The target is a DUF403 domain-containing protein from Coriobacteriia, possibly a single domain of it, and the binder is a 118-residue nanobody.

Target sequence: MGTLSLNRIDHLLWLGRYLERAFTTQRFILTAYDRVADRALDDIDGDWKGQLVDLGFNCETETPLEFFQRCLFNRDNPSSVARSMDAAYDNAIACRDALGTESLGYIQMAVNALEASSASDSPLLDLQLVQDNIMAFKGCIDDFVVDDAARCLVKCGMTVERIDLCARLRYRLDGIPHEVDRLASRLDRTGASYSRQAVKELAAQTFDPAFPQNVDDKGLERMIACANGIFA

Starting nanobody: QVQLQESGGGLVQAGGSLRLSCAASGTSLSIGFMGWYRQAPGKEREFVATISRGGRTSYADSVKGRFTISRDNAKNTVYLQMNSLKPEDTAVYYCAVSGEPRPEFGYWGQGTQVTVSS

Backbone model:
């Protein structure tokens, strides 16, 4: 029971983290794709190119479109949306008694939509279906999952990943203080051990009135380290 | 610590078949994703196939329709059925696994040689 409880906590946290990784990565890639479609690559400022390099883009070996394809669909890429969705599903199955059939159905439909979009003439529509099913899963666990600890673990995983990934991408940083506040309000309901020091440091960085206008690379690295240290 | 043992490699004529297997042992850590990669002499290691714990598979375009990955979760063993082999399939084949809950391949086998004669 104790060992199974620890595995259950990890499965629920990483279910949330992989769902959010898939969601946020997909949204960022679609935004970046629109920029490439509208502009020549050499017109793109160094900050944008730096963001892609931070995600693993190598202009010596691939085009931006090839990079986007492997970020979305290539399962040998551990950071891809496809790999993240598969990991989310596997973690969810391990905890299906807590999550229920309806919740799992939305994850399955997200995986199916992603597979369809890899072969599609209209990939944006199928990618929208992936996002819709992740959002439906989130609403489904709010309405139908009785186990408050399980629900809070999934939600904390999503929030930790959003903070981590948005910091790495320098993306939607203005929403991070709200996410930190929500995270702090949920942690005690998870029943899991967590670092109060990591939460305190994260709050101190993000509740600064100058955030995010004053954040530098070191600040982003500290945010990432704090977020990943909460459940470590 | 996970230990991986590949088997099933060898010499085969073009058009023939081989079945590779790889058993993972050692730790109580749950084995997540399992996969096969290959490396021909003078080339970089390349992806062949992966399978999730739930059984979702993916293949390199060069092997689709000819190779089938499967797994036995009770034995922590992954298999690669290789049919219609071609000389370009000649390589050392490596088994890889991840530890749940993460999908990154962190554990690799020593490799097994597959040689396809024309």

The site is largely helical, comprising target residues D10, H11, W14 and Y18, a face running from R83 to A94 and a patch around V111 and N112, with R75, D76 and P78 in a loop. Numbering is sequential along each chain and follows no antibody scheme. All structures and effects on binding are computed with a model rather than measured. Each round makes substitutions in the baseline, the best nanobody so far.

Round 1 changes R to V at position 56, R to I at position 102 and E to F at position 104, and the variant greatly underperforms in silico. In the starting nanobody, R56 of CDR2 forms a salt bridge with target D86, while R102 and E104 of CDR3 rest against target W14 and P78. Valine cannot keep that bridge, but the variant has no reliable placement, so the cause is unresolved.

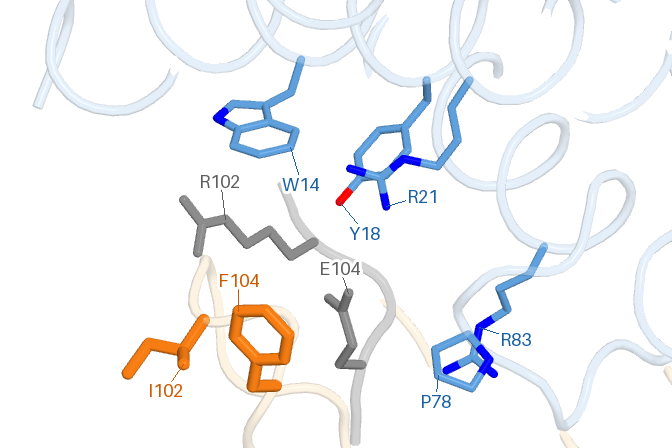
E to F at position 104 and R to I at position 102, overlaid on the baseline pose near target W14 and P78, with old side chains gray, new ones orange and target residues blue. The close-ups each come from a single predicted structure, whose polar contacts are dashed; the text goes by what most predictions agree on, which may be fewer bonds.

In round 2, P to L at position 101, E to M at position 104 and F to Q at position 105 are predicted to impair binding severely. Binder P101 lies against target W14 and hydrogen-bonds through its backbone to target N91, while binder F105 contacts target R83. No credible complex emerges, perhaps because CDR3 loses both a rigid proline and an aromatic contact.

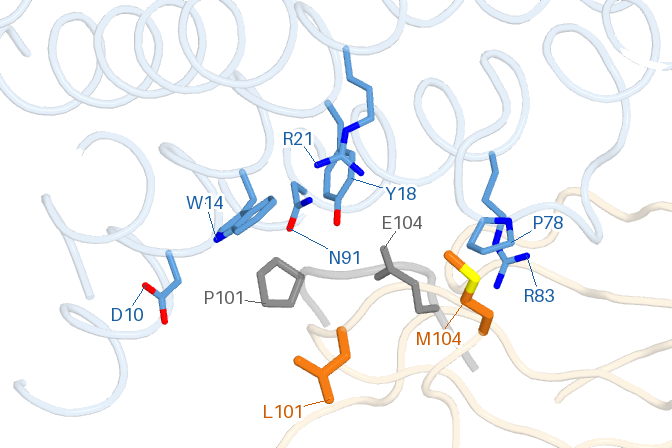
P to L at position 101 and E to M at position 104, overlaid on the baseline pose near target W14, P78 and N91.

Round 3 pairs S to D at position 52 with R to K at position 53 and underperforms by a wide margin in silico. Binder S52 only grazes target D86 and D90, and binder R53 makes a backbone hydrogen bond to the latter. An aspartate could be repelled by these two carboxylates, although the variant's pose is too uncertain to show this.

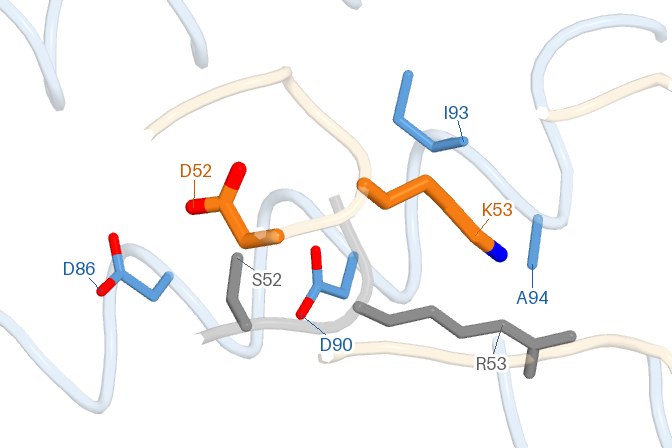
S to D at position 52 and R to K at position 53, beside target D86 and D90.

Round 4 combines R to L at position 53, E to L at position 100 and R to K at position 102; it is predicted to improve binding and becomes the baseline. Binder E100 places a negative charge near target D90, whereas L100 contacts both D90 and target H11 without that repulsion. Binder L53 keeps the backbone bond to D90, and binder K102 stays against target W14. Binder R56 exchanges its salt bridge for a hydrogen bond to target N112. Charge relief is a plausible explanation, but no substitution is tested alone.

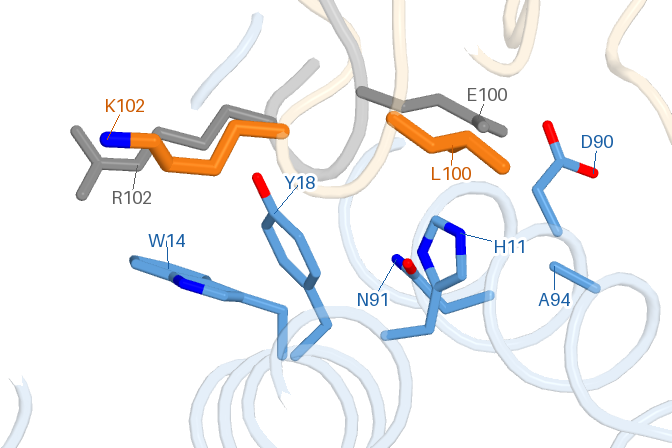
E to L at position 100 and R to K at position 102, with target H11, W14 and D90.

With S to K at position 52 and P to R at position 103, round 5 underperforms heavily in silico. Binder P103 sits against target Y18 and A87, its backbone bonded to target R83. The variant cannot be placed with confidence; either long, charged side chain may be hard to accommodate.

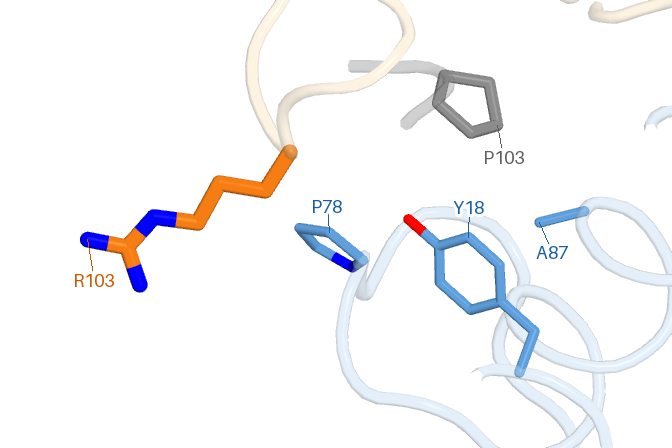
P to R at position 103, overlaid on the baseline pose near target Y18, P78 and A87.

Round 6 joins S to K at position 52 with E to Y at position 104, which is predicted to impair binding sharply. Both original residues make only marginal contact, and no dependable pose results. Every variant with a charge of either sign at position 52 fares poorly, suggesting a need for a small residue, though each carries a second substitution.

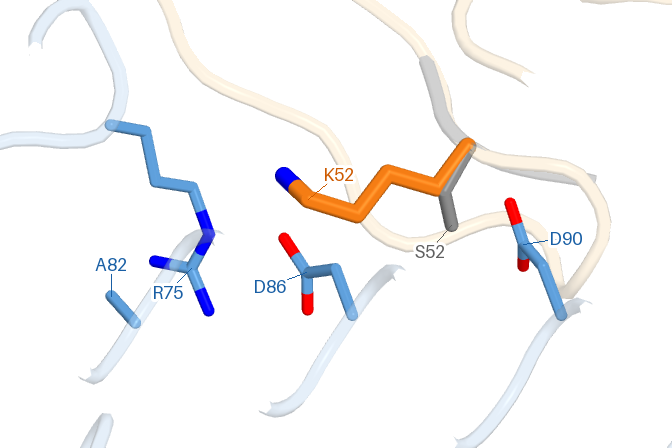
S to K at position 52, overlaid on the baseline pose near target D86 and D90.

In round 7, P to V at position 101 and K to F at position 102 give a variant that falls far below the baseline in silico. Both original residues contact target W14, and the new arrangement is undetermined. As in round 2, losing the proline may unsettle the loop.

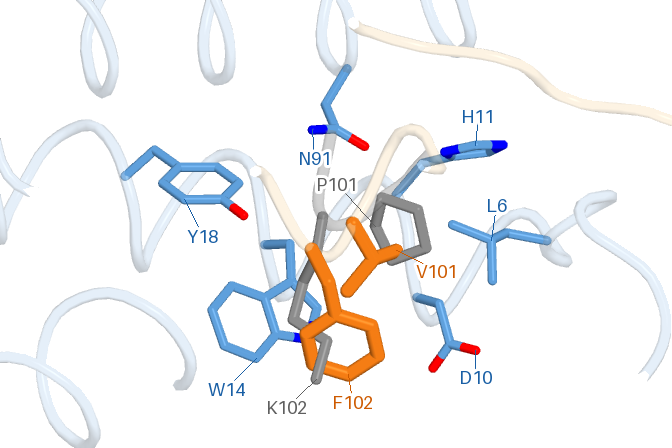
P to V at position 101 and K to F at position 102, near target D10, W14 and N91.

Round 8 changes only K to I at position 102, and predicted binding is essentially unchanged. Isoleucine lies against target W14 as lysine does, suggesting that the indole ring needs a hydrocarbon neighbour more than a positive charge. The baseline retains K102.

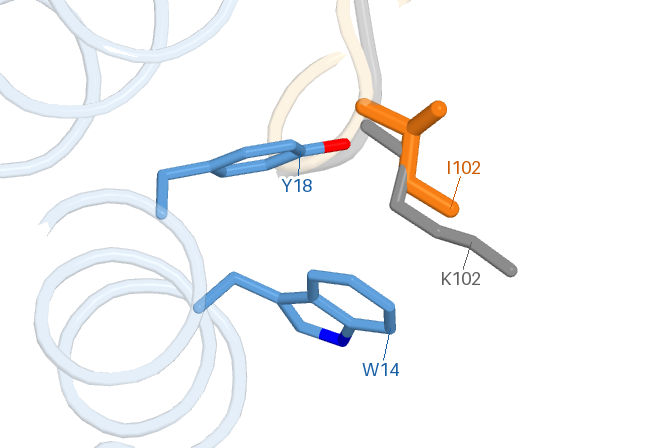
K to I at position 102, beside target W14 and Y18.

Round 9, R to N at position 56, outperforms the baseline in silico and is carried forward. The arginine reaches target D86, V111 and N112 but lies near the like charge of target R75. Asparagine gives up the V111 and N112 contacts and hydrogen-bonds to D86. That bond and the removal of repulsion may account for the gain.

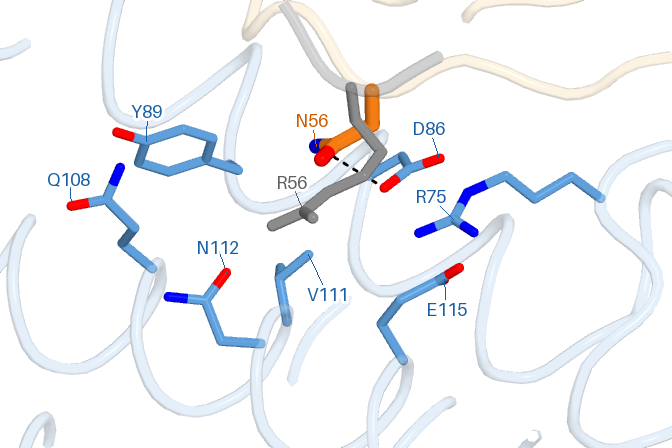
R to N at position 56, among target R75, D86, V111 and N112.

Round 10 makes N to R at position 56 and P to G at position 103, is predicted to improve binding and supplies the new baseline. Binder R56 resumes its earlier contacts. Binder G103 loses proline's packing but hydrogen-bonds through its backbone to target Y18 as well as R83. Because glycine is the only difference from the round 4 design, it accounts for the gain over that design, possibly by freeing the backbone to make the extra bond. N56 with G103 is untested.

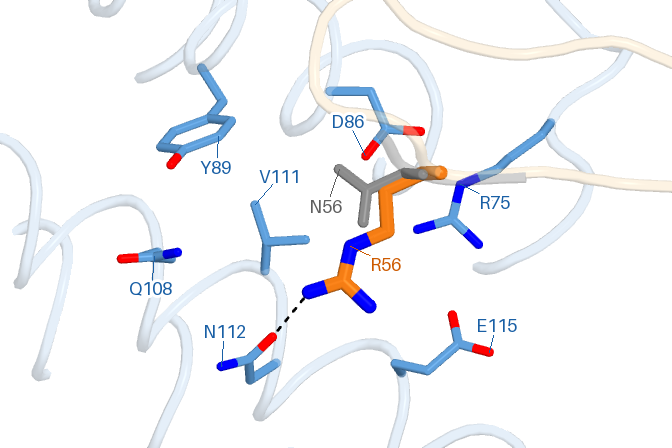
N to R at position 56, among target R75, D86, V111 and N112.

In round 11, F to W at position 33, G to Y at position 54 and L to N at position 100 greatly underperform in silico. F33 of CDR1 covers target R83, D86 and A87, and the backbone of binder G54 bonds to target D90. Larger rings may crowd this helix, but there is no trustworthy complex to inspect.

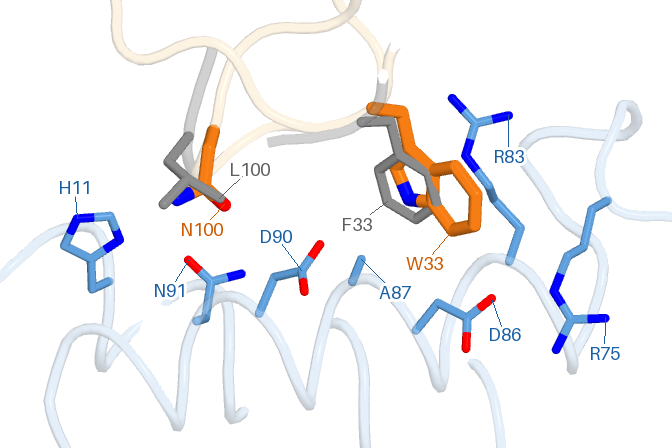
F to W at position 33 and L to N at position 100, near target H11, R83, D86 and D90.

Round 12 tests F to Q at position 33 alone, and the substitution is predicted to impair binding severely. Glutamine only skims target R83, D86 and D90, and binder S52 and R56 both lose their packing against D86. The flat phenyl ring thus appears to seat the nanobody and support neighbouring contacts, even on a charged surface.

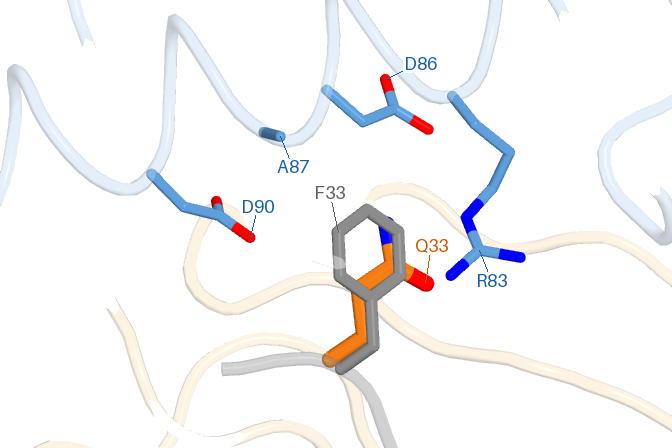
F to Q at position 33, facing target R83, D86, A87 and D90.

Round 13 introduces L to P at position 100, K to E at position 102 and G to P at position 103, and markedly underperforms in silico. In the baseline these residues contact target H11, W14, Y18, R83 and D90; the variant has no well-defined pose. Two added prolines may overconstrain CDR3, and the charge reversal could contribute.

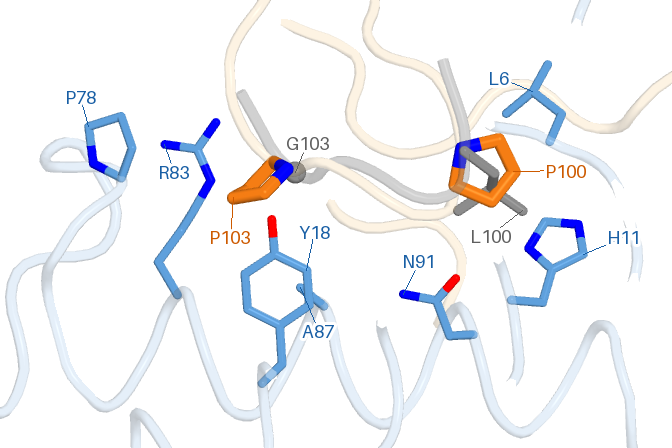
G to P at position 103 and L to P at position 100, near target H11, Y18 and R83.

For round 14, L to I at position 53, S to R at position 58 and L to R at position 100 bring a large predicted impairment of binding. Binder S58 touches target R75, so arginine there may be repelled, and both replaced leucines adjoin target D90. Without a reliable structure or single substitutions, these effects cannot be separated.

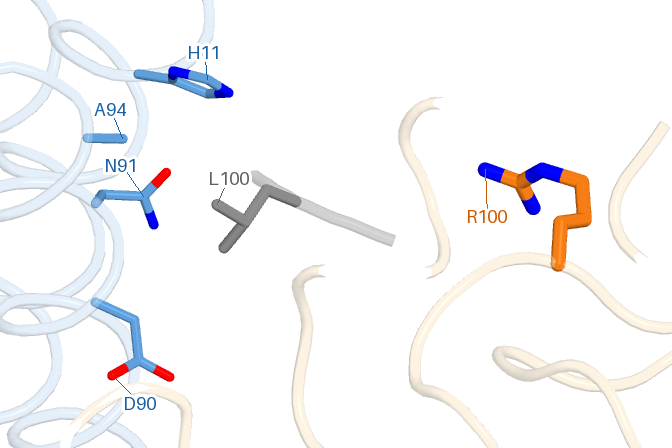
L to R at position 100, overlaid on the baseline pose near target H11 and D90.

Round 15, with K to G at position 102 and G to P at position 103, underperforms in silico. Binder G102 no longer leans on target W14, and binder P101 loses contact with target D10 and H11. Proline at 103 restores packing but forfeits the backbone bond to target Y18. Given round 10, that reversal alone could explain a decline.

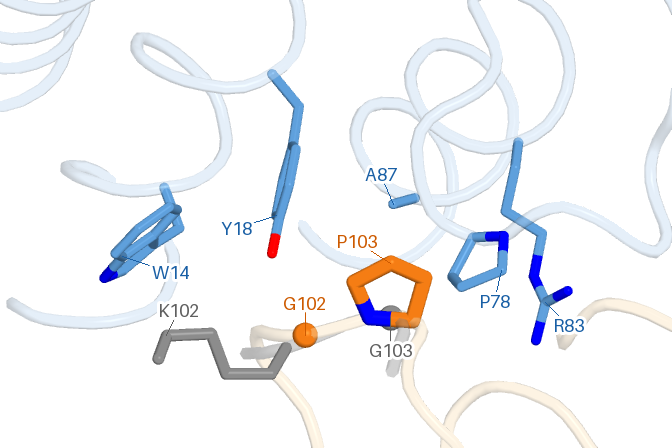
G to P at position 103 and K to G at position 102, with target W14, Y18 and R83.

In round 16, L to E at position 53 and P to I at position 101 are predicted to impair binding greatly. Glutamate would bring negative charge beside target D90, while isoleucine replaces the ring nestled against target D10, H11 and W14. Either could explain why no convincing pose is found.

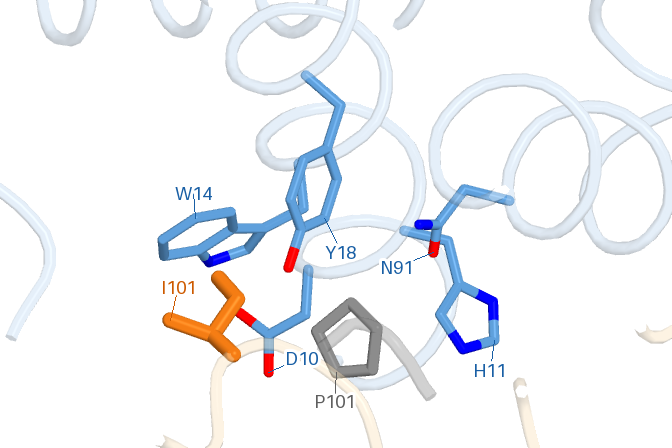
P to I at position 101, overlaid on the baseline pose near target D10, H11 and W14.

The best design is that of round 10, which far outperforms the start in silico and has a confidently modelled interface. It carries R to L at position 53, E to L at position 100, R to K at position 102 and P to G at position 103.

Final nanobody: QVQLQESGGGLVQAGGSLRLSCAASGTSLSIGFMGWYRQAPGKEREFVATISLGGRTSYADSVKGRFTISRDNAKNTVYLQMNSLKPEDTAVYYCAVSGLPKGEFGYWGQGTQVTVSS

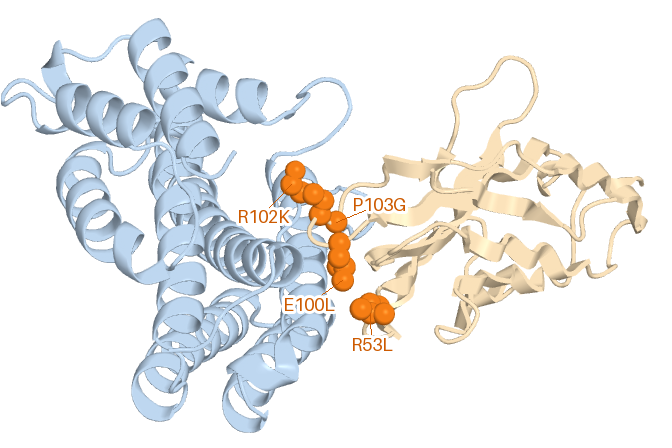
The final complex, with the target pale blue, the binder pale orange and side chains that differ from the start as orange spheres.

The predictions favor a binder with phenylalanine at position 33 against target R83, D86 and A87, and glycine at 103 for backbone bonds to target Y18 and R83. On evidence from combined substitutions, they also favor proline at 101 against target W14, a small neutral residue at 52, and leucines at 53 and 100 around target D90, which the backbone of binder residues 53 and 54 also engages. Position 102 accepts lysine or isoleucine against W14. Position 56 accommodates arginine, although asparagine does better in the only direct comparison. Binder Y37, F47 and S58 complete the interface at target R75 and D76. The predictions disfavor glutamine at 33 and, less certainly, acidic residues near target D86 and D90, added bulk at 52 or 54, and replacement of binder P101.